# Reading a nanobody interface on a *Halomonas* thioesterase domain, one replacement at a time

Target, a thioesterase domain-containing protein from *Halomonas*: MSNPFIELVGAELVEQLPGQCLWRLDRRECHGNPHGSLHGGVISTLLDVACAYSGAIPLVPLKAVEANQRPATLSLTLQFLAKAKGNSFVAKGRRTGGGKRIFFAEAQLFSDDGTLVAMAMGSFCMQQADGLHATGEPANFDSI

Starting nanobody (VHH), with both chains numbered sequentially: EVQLVESGGGLVQAGGSLRLSCVASGIDIEKSMLAWYRQPPGNERDWVATIFFKTVSYADSVKGRFTVSRDNAKNTLYLQMNSLEPEDTATYYCWDLLSDIWGQGTLVTVSS

Every structure and every outcome below is a model's prediction, not a measurement, so real experiments could turn out differently.

## Round 1: K31Y, M33Q and F53W

What happens if the starting design takes K31Y and M33Q in CDR1 together with F53W in CDR2? The predicted effect is negative, and the parent stays as it was. In the parent, Met33 rests against the target's Val90 and Asp112, Phe53 lies on Val14 and Arg24, and Lys31 only grazes the target. The model cannot settle on a placement for the new trio, so no new contacts can be read. One plausible cost is polar Gln33 replacing a greasy side chain beside Val90.

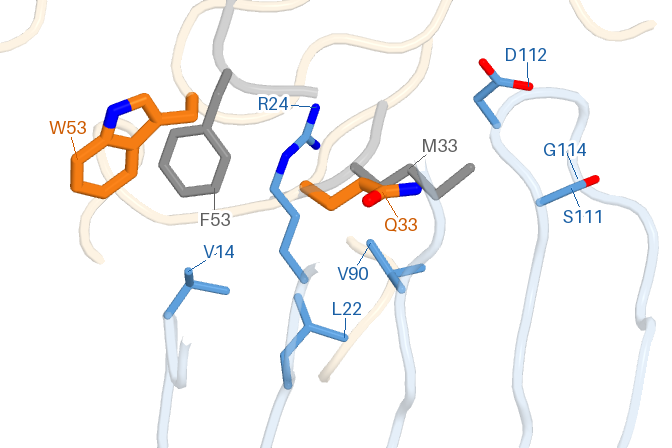
Close-up of M33Q and F53W near the target's Val14, Arg24, Val90 and Asp112, with the old side chains gray, the new ones orange and the target's residues blue. Each close-up shows one of several predicted models, with close polar atoms joined by dashes; a bond that most other predictions lack is treated as absent in the text.

## Round 2: L34M

Does it matter if Leu34, in CDR1, becomes methionine? For this single replacement the predicted effect is positive, and L34M is carried forward into the parent. Neither the old leucine nor the new methionine has a steady contact with the target, so the interface does not explain the gain. Both side chains are hydrophobic and similar in size; a subtle change inside the binder is possible, but the contacts cannot confirm it.

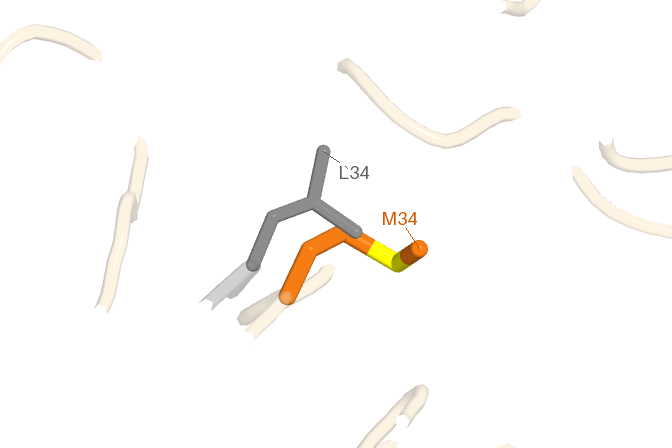
Close-up of L34M, with no target residue close enough to be drawn.

## Round 3: S32T, F52I and S57K

Can the parent gain from S32T in CDR1 plus F52I and S57K in CDR2? The predicted effect is neutral, so none of the three is kept. Thr32 grazes the target's Leu22 just as Ser32 did. Ile52 keeps Val90 but trades Val14 and Arg24 for Asp112. Lys57 settles against Asp112 and Asp113, where Ser57 made only faint contact. Perhaps a positive charge beside two acids offsets the narrower reach of Ile52.

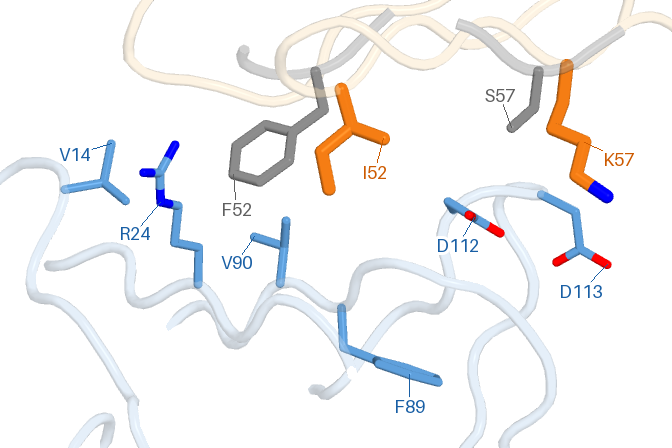
Close-up of F52I and S57K near the target's Val14, Arg24, Val90, Asp112 and Asp113.

## Round 4: S32T, S57K and L97V

What if S32T and S57K come instead with L97V, in CDR3? Now the predicted effect is strongly positive, and all three replacements join the parent. The binder shifts on the target. Lys57 lies against Asp112, while Val97 touches Phe110 and Gly114, giving up Leu22, Val90 and the backbone hydrogen bond that Leu97 made to Lys92. Thr32 has no steady contact. Elsewhere, the side chains of Tyr37 and Thr50 hydrogen-bond to the backbone of Asp113 and Asp112, and Trp47 reaches Asp112. Lysine's charge suits this acidic corner, but the round does not show which replacement matters most.

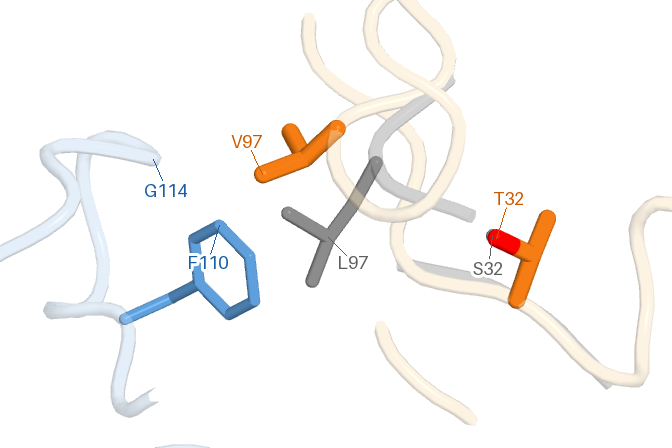
Close-up of S32T and L97V near the target's Phe110 and Gly114, with the old binder laid onto the new pose.

## Round 5: K54D, V97L and L98F

Would K54D in CDR2, with V97L and L98F in CDR3, improve on that? The predicted effect is strongly negative, and the parent is unchanged. Yet Leu97 regains Val90 and a backbone hydrogen bond to Lys92, and Phe98 spreads over Glu15, Leu17, Gln20, Cys21 and Leu22. Residue 54 has no steady contact before or after. The binder shifts again, and Lys31 loses its salt bridge with Glu15. That lost charge pairing may contribute, but the contacts alone do not account for so large a drop.

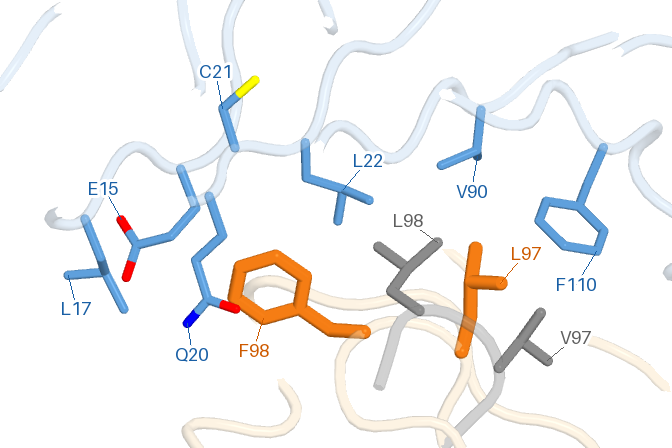
Close-up of V97L and L98F near the target's Glu15, Leu17, Leu22, Val90 and Phe110, with the old binder laid onto the new pose.

## Round 6: T50N, W95Y and L98V

How does the parent respond to T50N in CDR2 with W95Y and L98V in CDR3? Again the predicted effect is strongly negative, and nothing is kept. Asn50 does well on paper: its side chain still hydrogen-bonds to the backbone of Asp112 and adds Asp113. In CDR3, however, Tyr95 loses Trp95's contact with Gly114, and Val98 keeps only Lys92, without Leu98's backbone hydrogen bond or its contacts with Leu22 and Phe110. Valine's smaller size may explain part of that retreat.

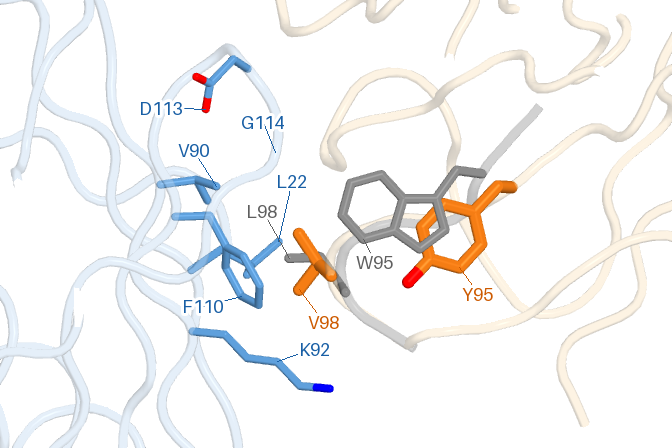
Close-up of W95Y and L98V near the target's Leu22, Lys92, Phe110 and Gly114.

## Round 7: T50N, F53I and K57Y

What if T50N returns, now with F53I and K57Y, all in CDR2? These replacements are not kept: their predicted effect is strongly negative, and the model finds no placement it trusts. In the parent, Thr50 hydrogen-bonds to the backbone of Asp112, Phe53 covers Val14 and Leu22, and Lys57 sits against Asp112. Tyrosine lacks lysine's positive charge, which may be one loss beside that aspartate.

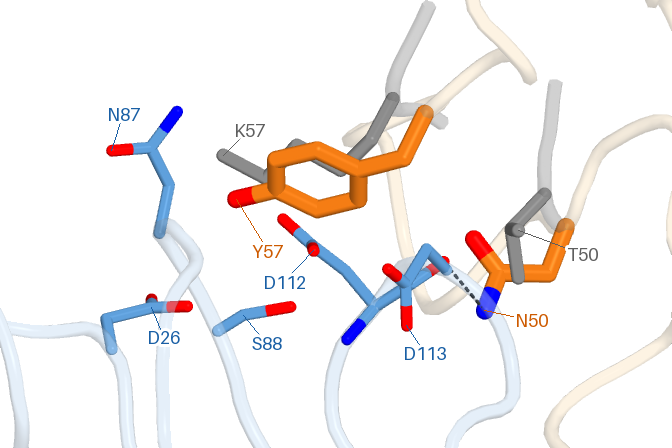
Close-up of T50N and K57Y near the target's Ser88, Asp112 and Asp113.

## Round 8: T50G, F52Y and K57F

Can CDR2 absorb T50G, F52Y and K57F at once? The model predicts a strongly negative effect, with the binding position left uncertain, so the parent stands. Thr50 and Lys57 both engage Asp112 in the parent, while Phe52 spans Val14, Leu22, Arg24 and Val90. Glycine has no side chain with which to replace threonine's hydrogen bond, a likely part of the cost. The shares of the other two cannot be separated.

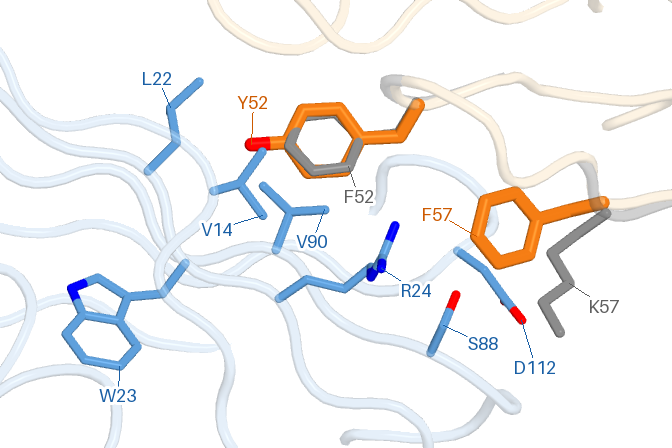
Close-up of F52Y and K57F near the target's Val14, Arg24, Val90 and Asp112, with the variant laid onto the earlier design's pose.

## Round 9: F52K, V97I and L98I

What follows from F52K in CDR2 plus V97I and L98I in CDR3? The predicted effect is strongly negative; the parent is retained and the variant's pose is unreliable. Phe52 had been lying across Val14, Leu22, Arg24 and Val90, Val97 against Phe110 and Gly114, and Leu98 against Leu22, Lys92 and Phe110. Lysine probably fits poorly at position 52, since it brings a positive charge toward greasy residues and the like-charged Arg24.

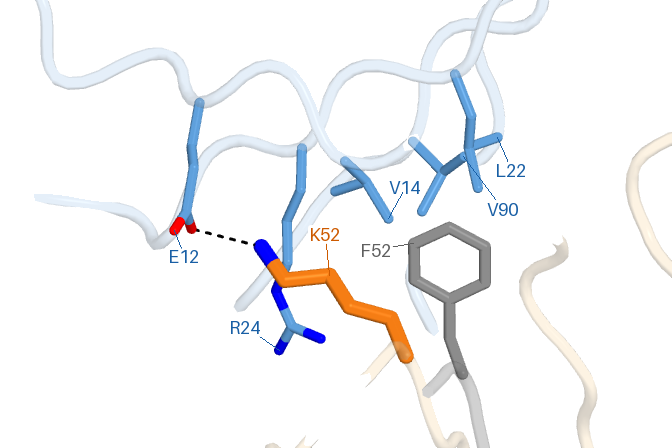
Close-up of F52K near the target's Val14, Leu22, Arg24 and Val90.

## Round 10: D28N, F53G and T55K

Is there room for D28N in CDR1 with F53G and T55K in CDR2? Taken together, their predicted effect is negative, and the parent does not change. Residue 28 has no steady contact either way. Lys55 exchanges Thr55's hydrogen bond to Arg24 for a salt bridge with Asp26, while Gly53 abandons Val14 and Leu22. Met33 and Trp47 also lose Asp112. Removing phenylalanine's whole aromatic side chain may outweigh the new charge pair.

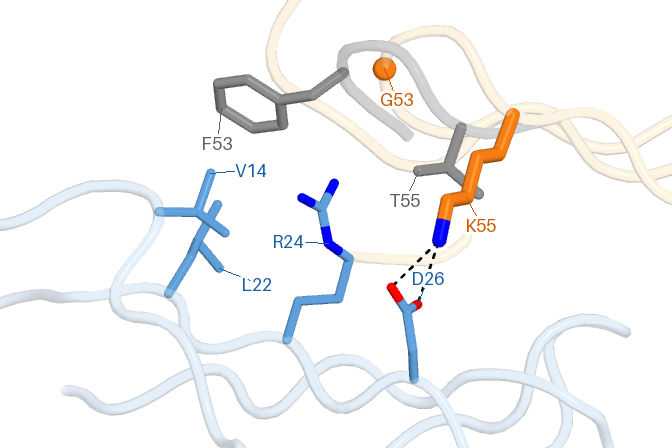
Close-up of F53G and T55K near the target's Val14, Leu22, Arg24 and Asp26.

## Round 11: T50D, T55V, W95F and V97L

What do T50D and T55V in CDR2 do alongside W95F and V97L in CDR3? Their predicted effect is strongly negative, without a dependable pose, and the parent remains. It has Thr50 bonded to the backbone of Asp112, Thr55 to Arg24, Trp95 resting on Gly114, and Val97 on Phe110 and Gly114. Aspartate at position 50 would place a negative charge near the target's own acids, a probable source of repulsion.

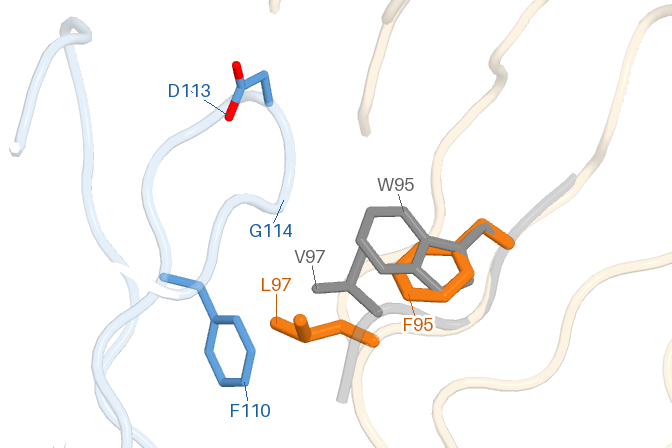
Close-up of W95F and V97L near the target's Phe110, Asp113 and Gly114, with the variant laid onto the earlier design's pose.

## Round 12: F52I

What does F52I do by itself? On its own, the predicted effect is negative, so Phe52 stays in the parent. Phenylalanine touches Val14, Leu22, Arg24 and Val90; isoleucine touches only Asp112. The smaller, non-aromatic side chain probably cannot cover the same patch.

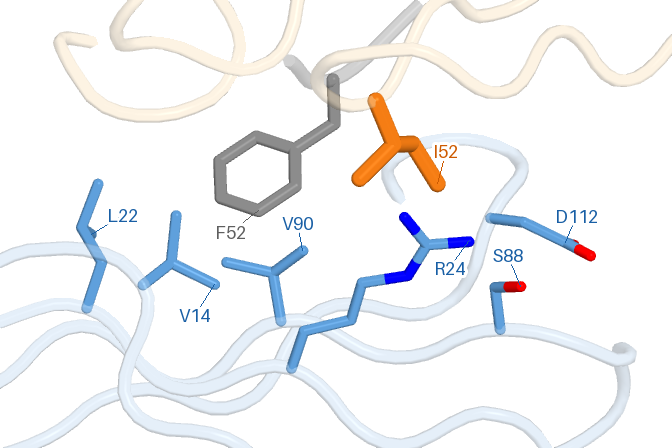
Close-up of F52I near the target's Val14, Leu22, Arg24, Val90 and Asp112.

## Round 13: F52L

Would leucine serve better at the same position? F52L also has a negative predicted effect, and the parent keeps phenylalanine. Leu52 holds on to Val90 but loses Val14, Leu22 and Arg24. It is hydrophobic, yet smaller than phenylalanine, which may again limit its reach.

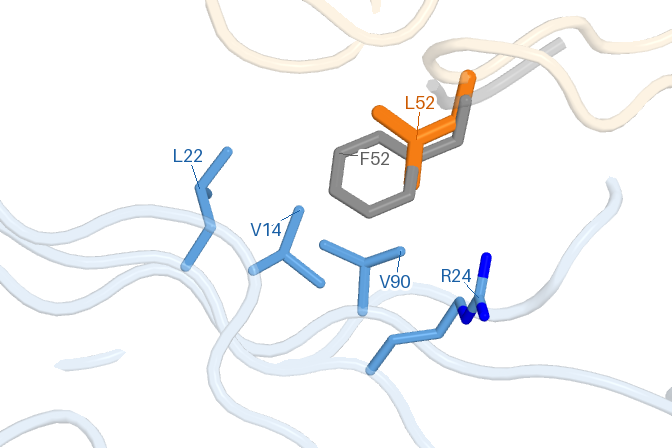
Close-up of F52L near the target's Val14, Leu22, Arg24 and Val90.

## Round 14: M33A, F52E, F53I and V97K

What if M33A, F52E, F53I and V97K arrive together, across all three CDRs? Their predicted effect is strongly negative, the model cannot fix the binder in place, and the parent stands. Met33 had rested on Val90, Phe110 and Asp112, Phe52 and Phe53 had shared Val14 and Leu22, and Val97 had met Phe110 and Gly114. Charged side chains in place of hydrophobic ones at 52 and 97 are a likely burden, though the round cannot divide the blame.

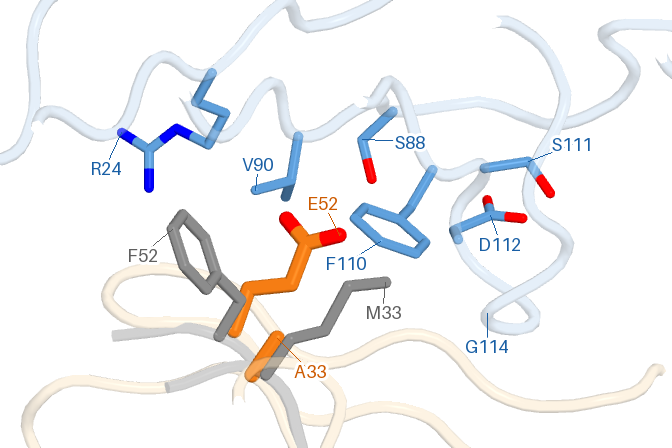
Close-up of M33A and F52E near the target's Arg24, Val90, Phe110 and Asp112, with the variant laid onto the earlier design's pose.

## Round 15: K31R, F52I, T55K and V56L

Could F52I behave differently alongside K31R in CDR1 and T55K and V56L in CDR2? Here the predicted effect is positive, and all four replacements enter the parent. Arg31 keeps the salt bridge with Glu15 and adds a side-chain hydrogen bond to the backbone of Val14. Ile52 meets Ser88, Val90 and Asp112, and Lys55 leaves Arg24 for Asp26. Residue 56 has no steady contact. As the binder shifts, Lys57 forms a salt bridge with Asp112 and Trp95 reaches Phe110, though Tyr37's hydrogen bond to Asp113 is lost. Better charge pairing is a reasonable explanation, but credit belongs to the group.

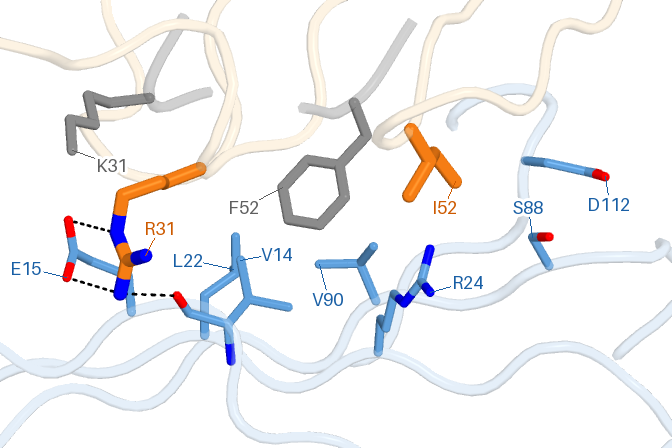
Close-up of K31R and F52I near the target's Val14, Glu15, Ser88, Val90 and Asp112.

## Round 16: R31Y

How much depends on Arg31? With R31Y alone the predicted effect is strongly negative, so arginine stays in the parent. Tyr31 still rests on Glu15, but the salt bridge and the hydrogen bond to Val14's backbone are gone. The binder shifts, and Val97 loses Leu22 and its backbone hydrogen bond to Lys92. Tyrosine's lack of a positive charge beside Glu15 is the likeliest reason.

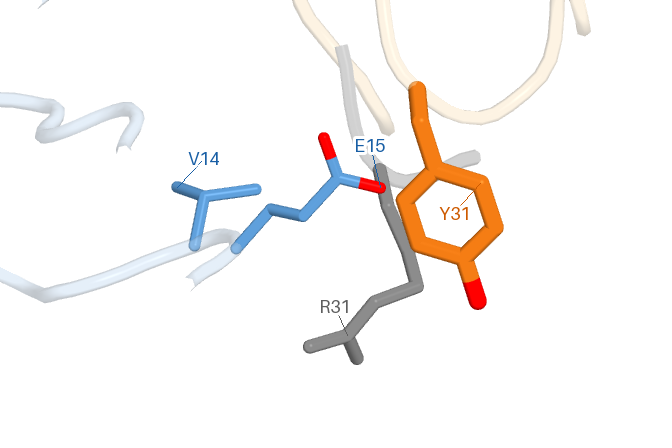
Close-up of R31Y near the target's Val14 and Glu15.

## Round 17: F53W, K55I and L98I

Does the parent tolerate F53W and K55I in CDR2 with L98I in CDR3? It does not appear to: the predicted effect is strongly negative, and none is kept. Trp53 gives up Arg24 and only skims Glu15. Ile55 moves from Asp26 to Arg24. Ile98 touches Phe110 but loses Glu15, Gln20, Leu22 and the backbone hydrogen bond to Lys92. Arg31 also loses its hold on Val14. Isoleucine cannot offer Asp26 the charge that Lys55 did, which may be part of the loss.

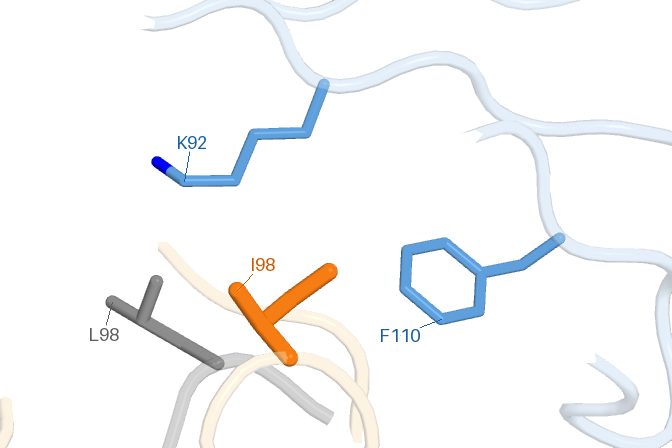
Close-up of L98I near the target's Lys92 and Phe110, with the old binder laid onto the new pose.

## Round 18: R31K, K55T and L56E

What if position 31 goes back to lysine and 55 to threonine, through R31K and K55T, with L56E beside them? The predicted effect is strongly negative, and the parent is kept. Lys31 retains the salt bridge with Glu15 but not Arg31's contacts with Val14. Thr55 merely brushes Asp26 and Ser88, and residue 56 still has no steady contact. Losing a positive charge near Asp26 may hurt, but the three effects cannot be separated.

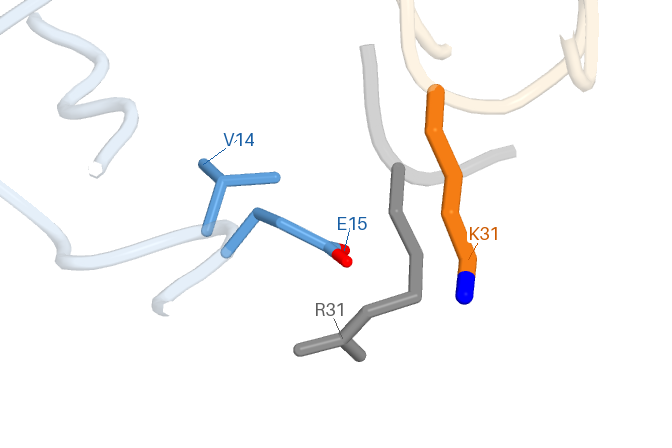
Close-up of R31K near the target's Val14 and Glu15.

## The best design

The overall best is the design from round 15, which is predicted to be far better than the start and has a confidently modelled interface. It carries K31R, S32T, L34M, F52I, T55K, V56L, S57K and L97V.

Final nanobody: EVQLVESGGGLVQAGGSLRLSCVASGIDIERTMMAWYRQPPGNERDWVATIIFKKLKYADSVKGRFTVSRDNAKNTLYLQMNSLEPEDTATYYCWDVLSDIWGQGTLVTVSS

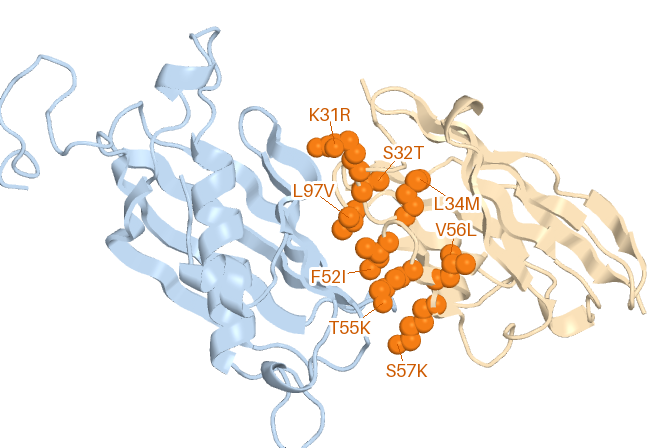
The whole final complex, with the target pale blue, the binder pale orange and the side chains that differ from the start shown as orange spheres.

## What this target wants from a binder

The predictions favor positive charge opposite the target's acids. Arginine at 31, facing Glu15 and Val14, has the clearest support, because R31Y was tried alone. Lysine at 57 suits Asp112, and lysine at 55 can meet Asp26, but both were judged only in groups, and T55K also appeared in a losing one.

Between these charges, the binder needs hydrophobic side chains. Position 52 depends on its surroundings: phenylalanine beat isoleucine and leucine in single replacements, yet isoleucine belongs to the best design. Methionine at 33, phenylalanine at 53, tryptophan at 95, valine at 97 and leucine at 98 all touch the target in that design. Most alternatives there came in losing groups, so these preferences are tentative. Leu98 also supplies a backbone hydrogen bond to Lys92.

Threonine at 50 is worth keeping for its side-chain hydrogen bond to the backbone of Asp112. Asparagine preserved that bond once, but every group that changed this position lost.

The predictions advise against losing the positive charge at 31, and more tentatively against adding negative charge near Asp112 and Asp113 or placing charged residues at 52. Contact counting has limits too: L34M helped without touching the target, and round 5 lost despite a broad new CDR3 contact.